# Designing an antibody Fv against a STAS/SEC14 domain protein

How can a binder cover exposed aromatic rings while also satisfying the acidic side chains beside them? The rings suit nonpolar partners, whereas carboxylates are costly to shield from water without hydrogen bonds or a countercharge. This site, on a STAS/SEC14 domain-containing protein from Alteromonadaceae, presents both.

Target sequence: MVNKIPHGTYTLALQGQMVVCDYAGSFNLAGVEALIRDVLALTQHLPRWVLFQRPEPSAAVTFDAVEPMMNGYLAFQQAGCLAVAIVERSFFVHAGKPYRPAALTLEIRIKPDEDELLLWLQEQLHVK

Starting Fv: VH: EVTLKESGPALVKPTQTLTLTCTFSGFSLSTSGVGVGWIRQPPGKALEWLANILYKDLKLYNPSLKNRLTISKDTSKNQVVLTMTNMDPVDTATYYCARLTLQALDVWGQGTMVTVSS VL: DIQMTQSPSSLSASVGDRVTITCLASEDTIDYLAWYQQKPGKAPKLLIYAADTLESGVPSRFSGSGSGTDYTLTISSLQPEDFATYYCQQSAGLLLTFGGGTKVEIK

This is the structural model for those sequences.
Amino acid sequence: MVNKIPHGTYTLALQGQMVVCDYAGSFNLAGVEALIRDVLALTQHLPRWVLFQRPEPSAAVTFDAVEPMMNGYLAFQQAGCLAVAIVERSFFVHAGKPYRPAALTLEIRIKPDEDELLLWLQEQLHVK
Amino acid sequence: EVTLKESGPALVKPTQTLTLTCTFSGFSLSTSGVGVGWIRQPPGKALEWLANILYKDLKLYNPSLKNRLTISKDTSKNQVVLTMTNMDPVDTATYYCARLTLQALDVWGQGTMVTVSS
Amino acid sequence: DIQMTQSPSSLSASVGDRVTITCLASEDTIDYLAWYQQKPGKAPKLLIYAADTLESGVPSRFSGSGSGTDYTLTISSLQPEDFATYYCQQSAGLLLTFGGGTKVEIK
């Protein structure tokens, strides 16, 4: 059993109905759980919101945290998350695909262009 | 008891595609938290990780070799297959498959020597 | 991608000696660090995982320590059967990287 101290660093900012998550380093299970918990706490009073993830190139996830991370998006969907955008800046941003829960219907969009993603997230909020 | 065994050609010509099969027993790739990795070792040199496949088909490749590698599984046959394109004499090595836990490569096959020469 | 620098590249020691091998990572591996033993002509064998956890069946003279970027394998009392090459390996970010190896020769 690897350690239970959360690893991975992040900051969260709420800009209207958009959560902006800047993150770096390797996330273990405890780190992913901490991040999920903090996002849900930040958005607990928002019926509709979007998530903008901006990794540093060092951002990664451990093998035991990949599936829990994907289950976190299902929790976000159930809490009012309409869409997730991820800047394509680290290797692991695509790693979750095999573990996508069947009930997860929100779109996760992964692109290198940060401005394109921002505009897309604003459109998701406008559509309803 | 967990065992793995590599099979494939001992000799490959430059530019050809290498296909290696890992046949294993004592575990299943449908089991959560388990995978198979491929590692090679040129004669007298260090170990080099090539690729992993984990349960639910999570596939990871060594970035320096990504364009040359494909990993796949046949869960019904307890097999994992690695292909490596455009072989070159520098790819001469012993190729190992190993069981991947979420923390380490805990059981290894005996390895198979692949020589790339004209 | 995390680079692993292992030292020394080789060493000679006598039976009964305490041997230490170090592994330096270019980034924090968050204890996702394993040690392997490889005897000539044989496949590697897992000794230690999670930086300090001894694999089942491995003699207690082997131990792992360290955190962050600095990790150490220690053999407390070298035995003749410990003649081998030792590798560290990190798995902190879905990519696996091995160190260059340390060849241990028995005098």
């Amino acid at each position: 059993m690897v350690n239970k101290i959360p690893h991975g660093t992040y900051t969260l900012a709420l800009q209207g109905q958009m959560v902006v998550c800047d993150y770096a380093g390797s996330f273990n299970l405890a780190g992913v759980e901490a991040l999920i918990r903090d996002v849900l706490a930040l958005t607990q009073h928002l019926p509709r919101w979007v998530l903008f993830q901006r990794p540093e190139p060092s951002a990664a996830v451990t093998f035991d945290a990949v599936e829990p991370m994907m289950n976190g998006y299902l929790a976000f969907q159930q809490a009012g998350c309409l869409a997730v955008a991820i800047v394509e800046r680290s290797f692991f941003v695509h790693a979750g695909k095999p573990y996508r829960p069947a009930a997860l219907t929100l779109e996760i969009r992964i692109k290198p262009d940060e401005d394109e993603l921002l505009l897309w997230l604003q459109e998701q909020l406008h559509v309803k | 008891e967990v065992t793995l065994k590599e099979s494939g050609p001992a000799l490959v010509k430059p530019t050809q595609t290498l296909t290696l099969t890992c046949t294993f027993s004592g575990f299943s790739l449908s089991t959560s938290g388990v995978g198979v990795g491929w590692i090679r070792q040129p004669p007298g040199k260090a170990l080099e990780w090539l690729a992993n496949i984990l349960y639910k088909d999570l596939k990871l490749y060594n970035p320096s070799l990504k364009n040359r590698l494909t990993i796949s599984k046949d869960t019904s046959k307890n097999q994992v297959v690695l292909t490596m394109t455009n072989m070159d004499p520098v790819d001469t090595a012993t190729y190992y498959c190993a069981r991947l836990t979420l923390q380490a490569l805990d059981v290894w096959g005996q390895g198979t020597m692949v020589t790339v020469s004209s | 991608d995390i680079q692993m620098t292992q030292s020394p590249s080789s060493l000679s020691a006598s039976v009964g000696d305490r041997v230490t091998i170090t592994c330096l990572a270019s980034e924090d591996t968050i204890d996702y660090l394993a040690w392997y033993q490889q005897k000539p002509g044989k496949a590697p064998k897992l000794l230690i995982y999670a930086a300090d956890t001894l694999e089942s069946g491995v003699p207690s003279r082997f131990s792992g320590s360290g955190s962050g970027t600095d990790y150490t394998l220690t053999i407390s009392s070298l035995q003749p059967e410990d003649f081998a090459t030792y590798y560290c390996q990190q798995s902190a970010g879905l990519l696996l990287t091995f160190g260059g190896g340390t060849k241990v020769e028995i005098k």

Every structure and every effect on binding described here is computed, not measured. Numbering is sequential along each chain, and binder residues are marked VH or VL. Each variant is built on and compared with the working design, the best so far.

## VH Y55R + VL G93N

Problem: What follows when an arginine replaces a CDR-H2 tyrosine and a CDR-L3 glycine gains an amide side chain?

Solution: VH Y55R + VL G93N ranks far better and becomes the working design. Arginine turns tyrosine's hydrogen bond to target E67 into a salt bridge, while VH K56 loses its own bridge there. Packing and a backbone hydrogen bond with target Y99 persist. VL N93 rests against target F92, where glycine only grazes the surface. Either mutation could account for the gain.

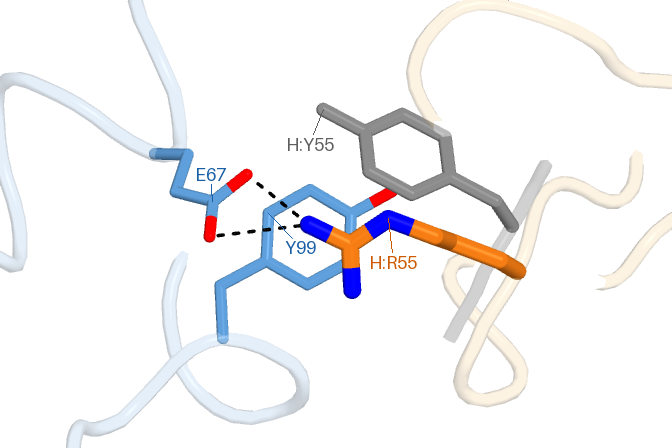
VH Y55R beside target E67 and Y99, with the old side chain gray, the new one orange and target residues blue. These views use one predicted model apiece and draw its polar contacts as dashes; a bond that most other predictions lack is treated as absent in the text.

## VH R55W + VL A92D

Problem: How do an indole in CDR-H2 and a carboxylate in CDR-L3 fare together?

Solution: VH R55W + VL A92D ranks far worse. No reliable binding geometry emerges, so any cause is inferred. Tryptophan cannot form the salt bridge to target E67, and aspartate adds charge where the backbone of VL A92 hydrogen-bonds to target S26.

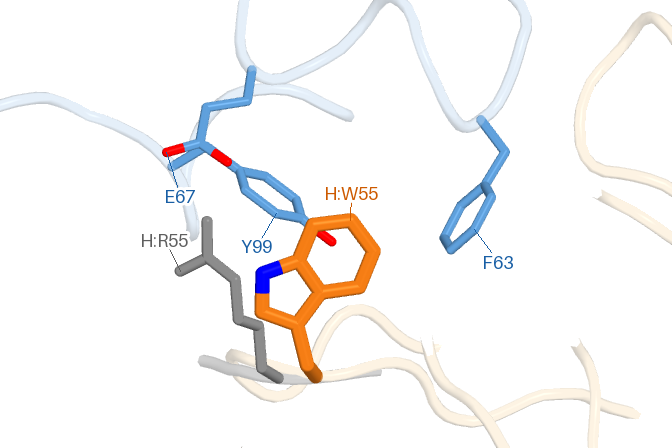
VH R55W near target F63, E67 and Y99.

## VL L94I + VL L95H

Problem: What happens when both of these CDR-L3 leucines change?

Solution: VL L94I + VL L95H is predicted to destabilize the complex greatly. VL L94 lies against target V61, F63, V66 and F92, and isoleucine exchanges the V66 contact for T62. Histidine still meets target F91 and F92, though its polar ring may suit them less than leucine does.

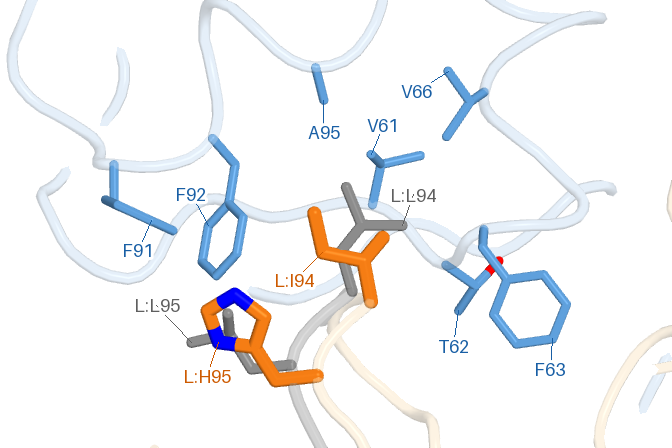
VL L94I + VL L95H among target V61, F63, V66, F91 and F92.

## VL L94I

Problem: How does the leucine isomer do alone?

Solution: VL L94I ranks worse. It gains a backbone hydrogen bond with target V61 and contact with T62, but again loses V66. Branching closer to the backbone probably fits this hydrophobic patch less well. The milder setback suggests that VL L95H adds to the penalty in the previous variant.

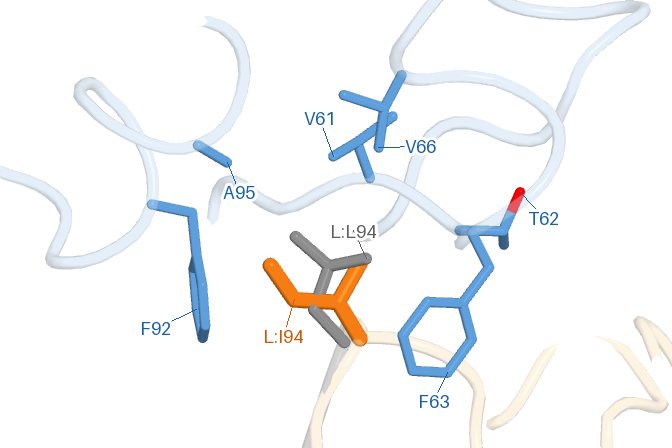
VL L94I with target V61, T62, F63, V66 and F92.

## VL I30S + VL L94Y

Problem: What comes of shrinking one aliphatic side chain and making another aromatic?

Solution: VL I30S + VL L94Y ranks far worse, and its placement on the target is uncertain. Serine may give up isoleucine's packing against target H7 and S26, while tyrosine may be too bulky for the leucine site.

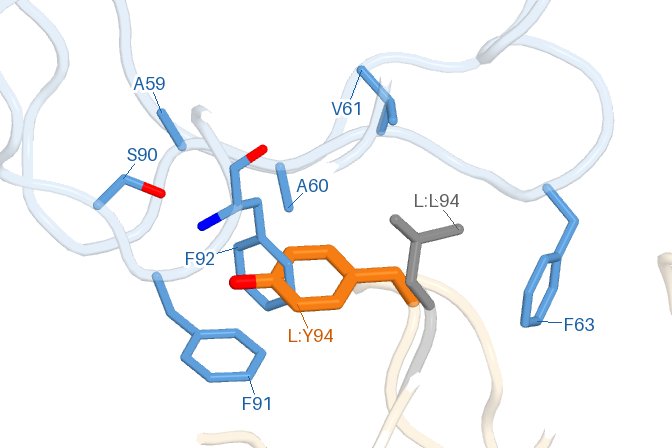
VL L94Y, laid onto the earlier design's pose, near target V61, F63, F91 and F92.

## VL N93Q

Problem: What does one extra methylene do to this amide?

Solution: A large destabilization is predicted for VL N93Q. Glutamine keeps the target F92 contact, reaches A60 and hydrogen-bonds to S26, but the backbone bond from VL A92 to that serine disappears. The longer side chain may disturb how the loop sits, at a cost its new contacts do not repay.

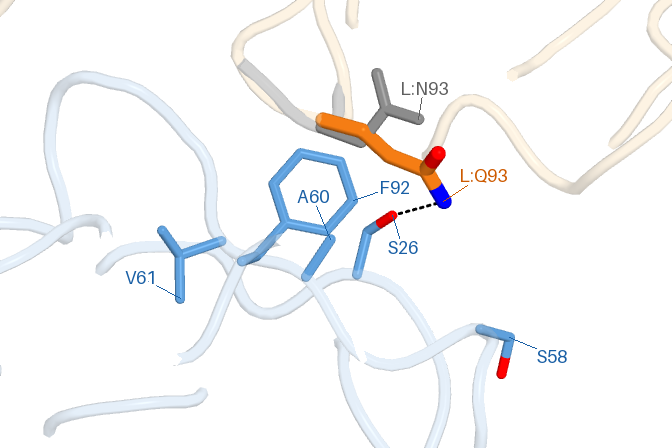
VL N93Q beside target S26, A60 and F92.

## VL Y32K + VL L94F

Problem: How does the complex respond to lysine in CDR-L1 and phenylalanine in CDR-L3?

Solution: VL Y32K + VL L94F ranks far worse, with no dependable model of the complex. VL Y32 packs against target V2, T62 and D64 and hydrogen-bonds to the last two. Lysine could complement the aspartate but is unlikely to replace all of this, and phenylalanine may crowd the leucine site.

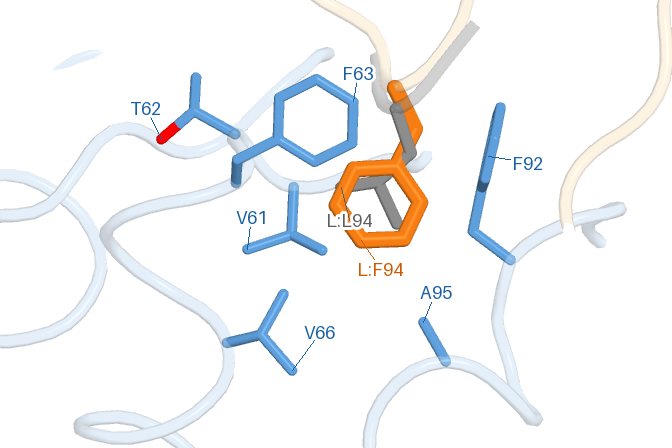
VL L94F among target V61, F63, V66 and F92.

## VH Y61V + VL L94H

Problem: What if a peripheral tyrosine shrinks while a leucine becomes histidine?

Solution: VH Y61V + VL L94H ranks far worse and cannot be positioned with confidence. VH Y61 only brushes target F91, so a polar ring at the hydrophobic VL L94 site is the likelier cause, although the pair does not isolate it.

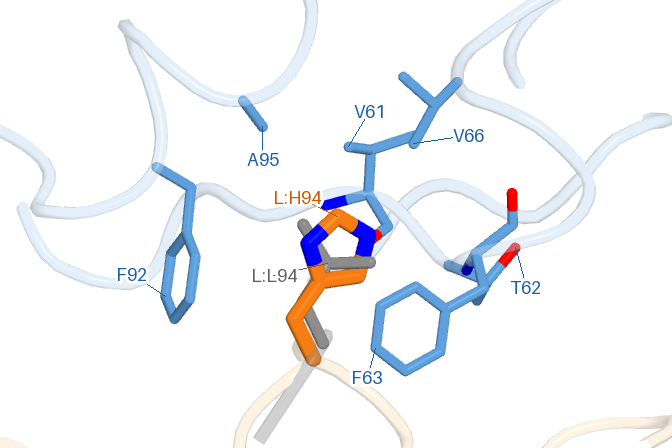
VL L94H among target V61, F63, V66 and F92.

## VH G33N

Problem: What is the effect of giving this CDR-H1 glycine a side chain?

Solution: VH G33N is predicted to stabilize the complex and joins VH Y55R + VL G93N in the working design. Neither glycine nor asparagine touches the target consistently, so contacts do not explain the gain. Reduced loop flexibility is one possibility.

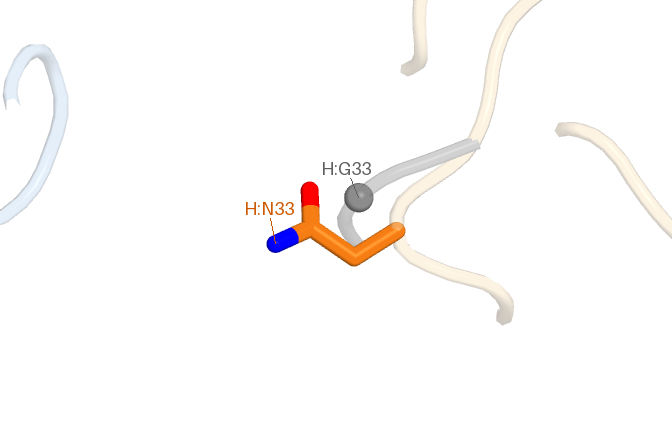
VH G33N, with no target residue close enough to be drawn.

## VH L54Y

Problem: How does a ring compare with leucine at this CDR-H2 position?

Solution: VH L54Y ranks worse. Both residues meet target F63, but with tyrosine present, VH L100 loses that ring and VH L58 gains it. VL I30 also loses target N28. The added bulk may unsettle the packing around target F63.

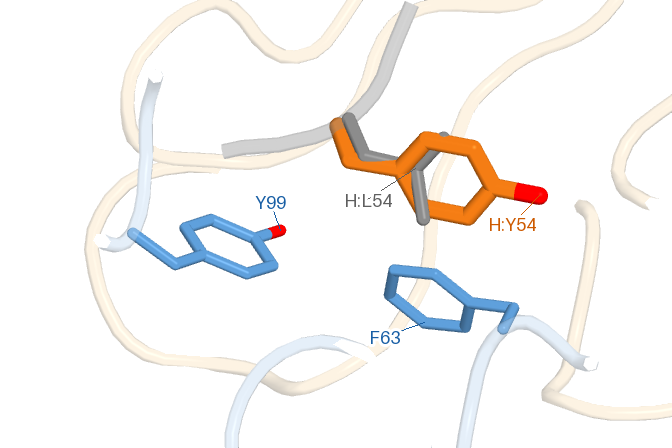
VH L54Y near target F63 and Y99.

## VH L54Y + VH L58F

Problem: What changes when a second ring accompanies that tyrosine?

Solution: VH L54Y + VH L58F also ranks worse than the working design. Phenylalanine keeps leucine's contacts with target P98 and Y99 and adds F63, V66 and A95. However, the losses at VH L100 and VL I30 recur, and VL Y32 leaves target V2. Wider local packing seems not to offset these disruptions.

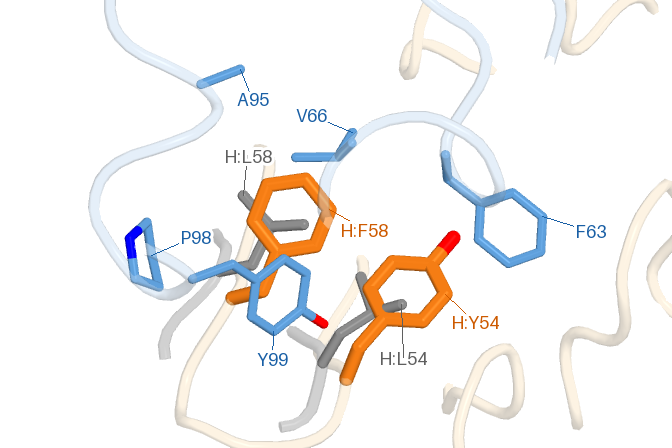
VH L54Y + VH L58F with target F63, V66, A95, P98 and Y99.

## VH L58D + VL S91G

Problem: What results from an acid in CDR-H2 and a glycine in CDR-L3?

Solution: VH L58D + VL S91G is predicted to destabilize the complex strongly. Aspartate hydrogen-bonds to target Y99 but gives up P98, and VH R55 loses its backbone bond to that tyrosine. Glycine removes a glancing contact with target F63, while VH L102 parts from target F63 and D64. Either charge on a nonpolar surface or a looser loop could be responsible.

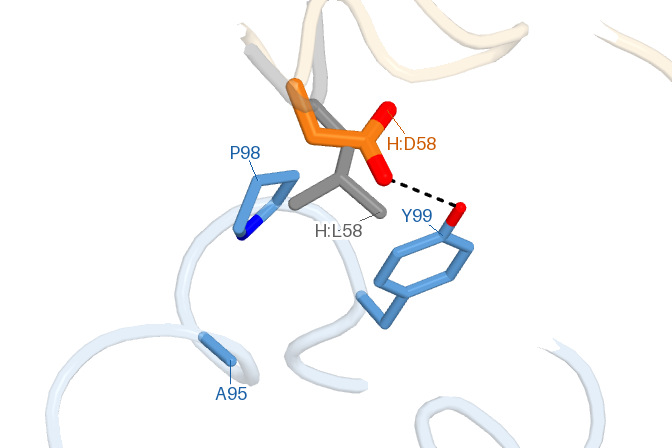
VH L58D beside target A95, P98 and Y99.

## VH R55K + VL L94I

Problem: How do two conservative mutations fare together?

Solution: VH R55K + VL L94I ranks far worse. Lysine preserves arginine's interactions with target E67 and Y99, while isoleucine again misses V66. The drop exceeds that of VL L94I alone, hinting at a cost for lysine, but the working design has since changed and the contacts offer no clear explanation.

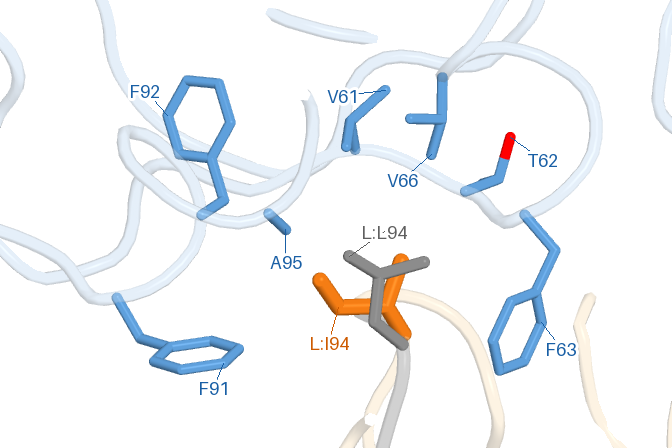
VL L94I with target V61, T62, F63, V66 and F92.

## VL Y32N

Problem: What happens when a small amide replaces the CDR-L1 phenol?

Solution: VL Y32N ranks worse. Asparagine only skims target T62, giving up tyrosine's packing and its hydrogen bonds to target T62 and D64. It is probably too short to reach these partners.

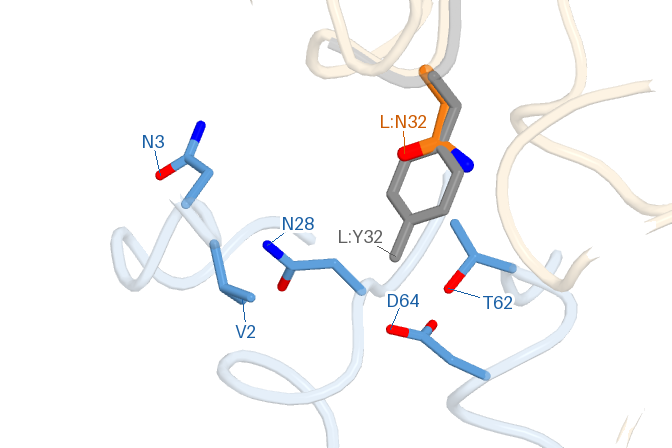
VL Y32N near target V2, T62 and D64.

## What this target wants from a binder

The best design overall is VH G33N + VH Y55R + VL G93N. It ranks far better than the start, and its interface is predicted with confidence.

Final Fv: VH: EVTLKESGPALVKPTQTLTLTCTFSGFSLSTSNVGVGWIRQPPGKALEWLANILRKDLKLYNPSLKNRLTISKDTSKNQVVLTMTNMDPVDTATYYCARLTLQALDVWGQGTMVTVSS VL: DIQMTQSPSSLSASVGDRVTITCLASEDTIDYLAWYQQKPGKAPKLLIYAADTLESGVPSRFSGSGSGTDYTLTISSLQPEDFATYYCQQSANLLLTFGGGTKVEIK

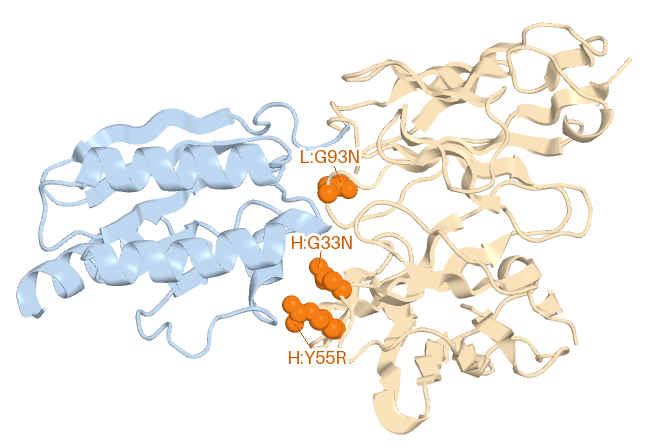
The final complex, with the target pale blue, the binder pale orange and side chains that differ from the start as orange spheres.

The predictions favor leucines over the target's hydrophobic surface: VH L54, L100 and L102 around target F63, VH L58 against target P98 and Y99, and VL L95 against target F92. VL L94 spans target V61, F63, V66 and F92, and even isoleucine ranks worse there.

For the acidic residues, they favor VH R55 pairing with target E67 and VL Y32 reaching target D64 and neighboring T62. They also favor asparagine at VL 93, which leaves the bond between VL A92 and target S26 intact, and at VH 33, outside the contact surface.

Single mutations argue against enlarging VH L54 to tyrosine, lengthening VL N93 or shortening VL Y32. Rings at VL 94 and acids at VH 58 or VL 92 also look unfavorable, though that evidence comes only from paired mutations. Throughout, added contacts often fail to repay the loss of established ones.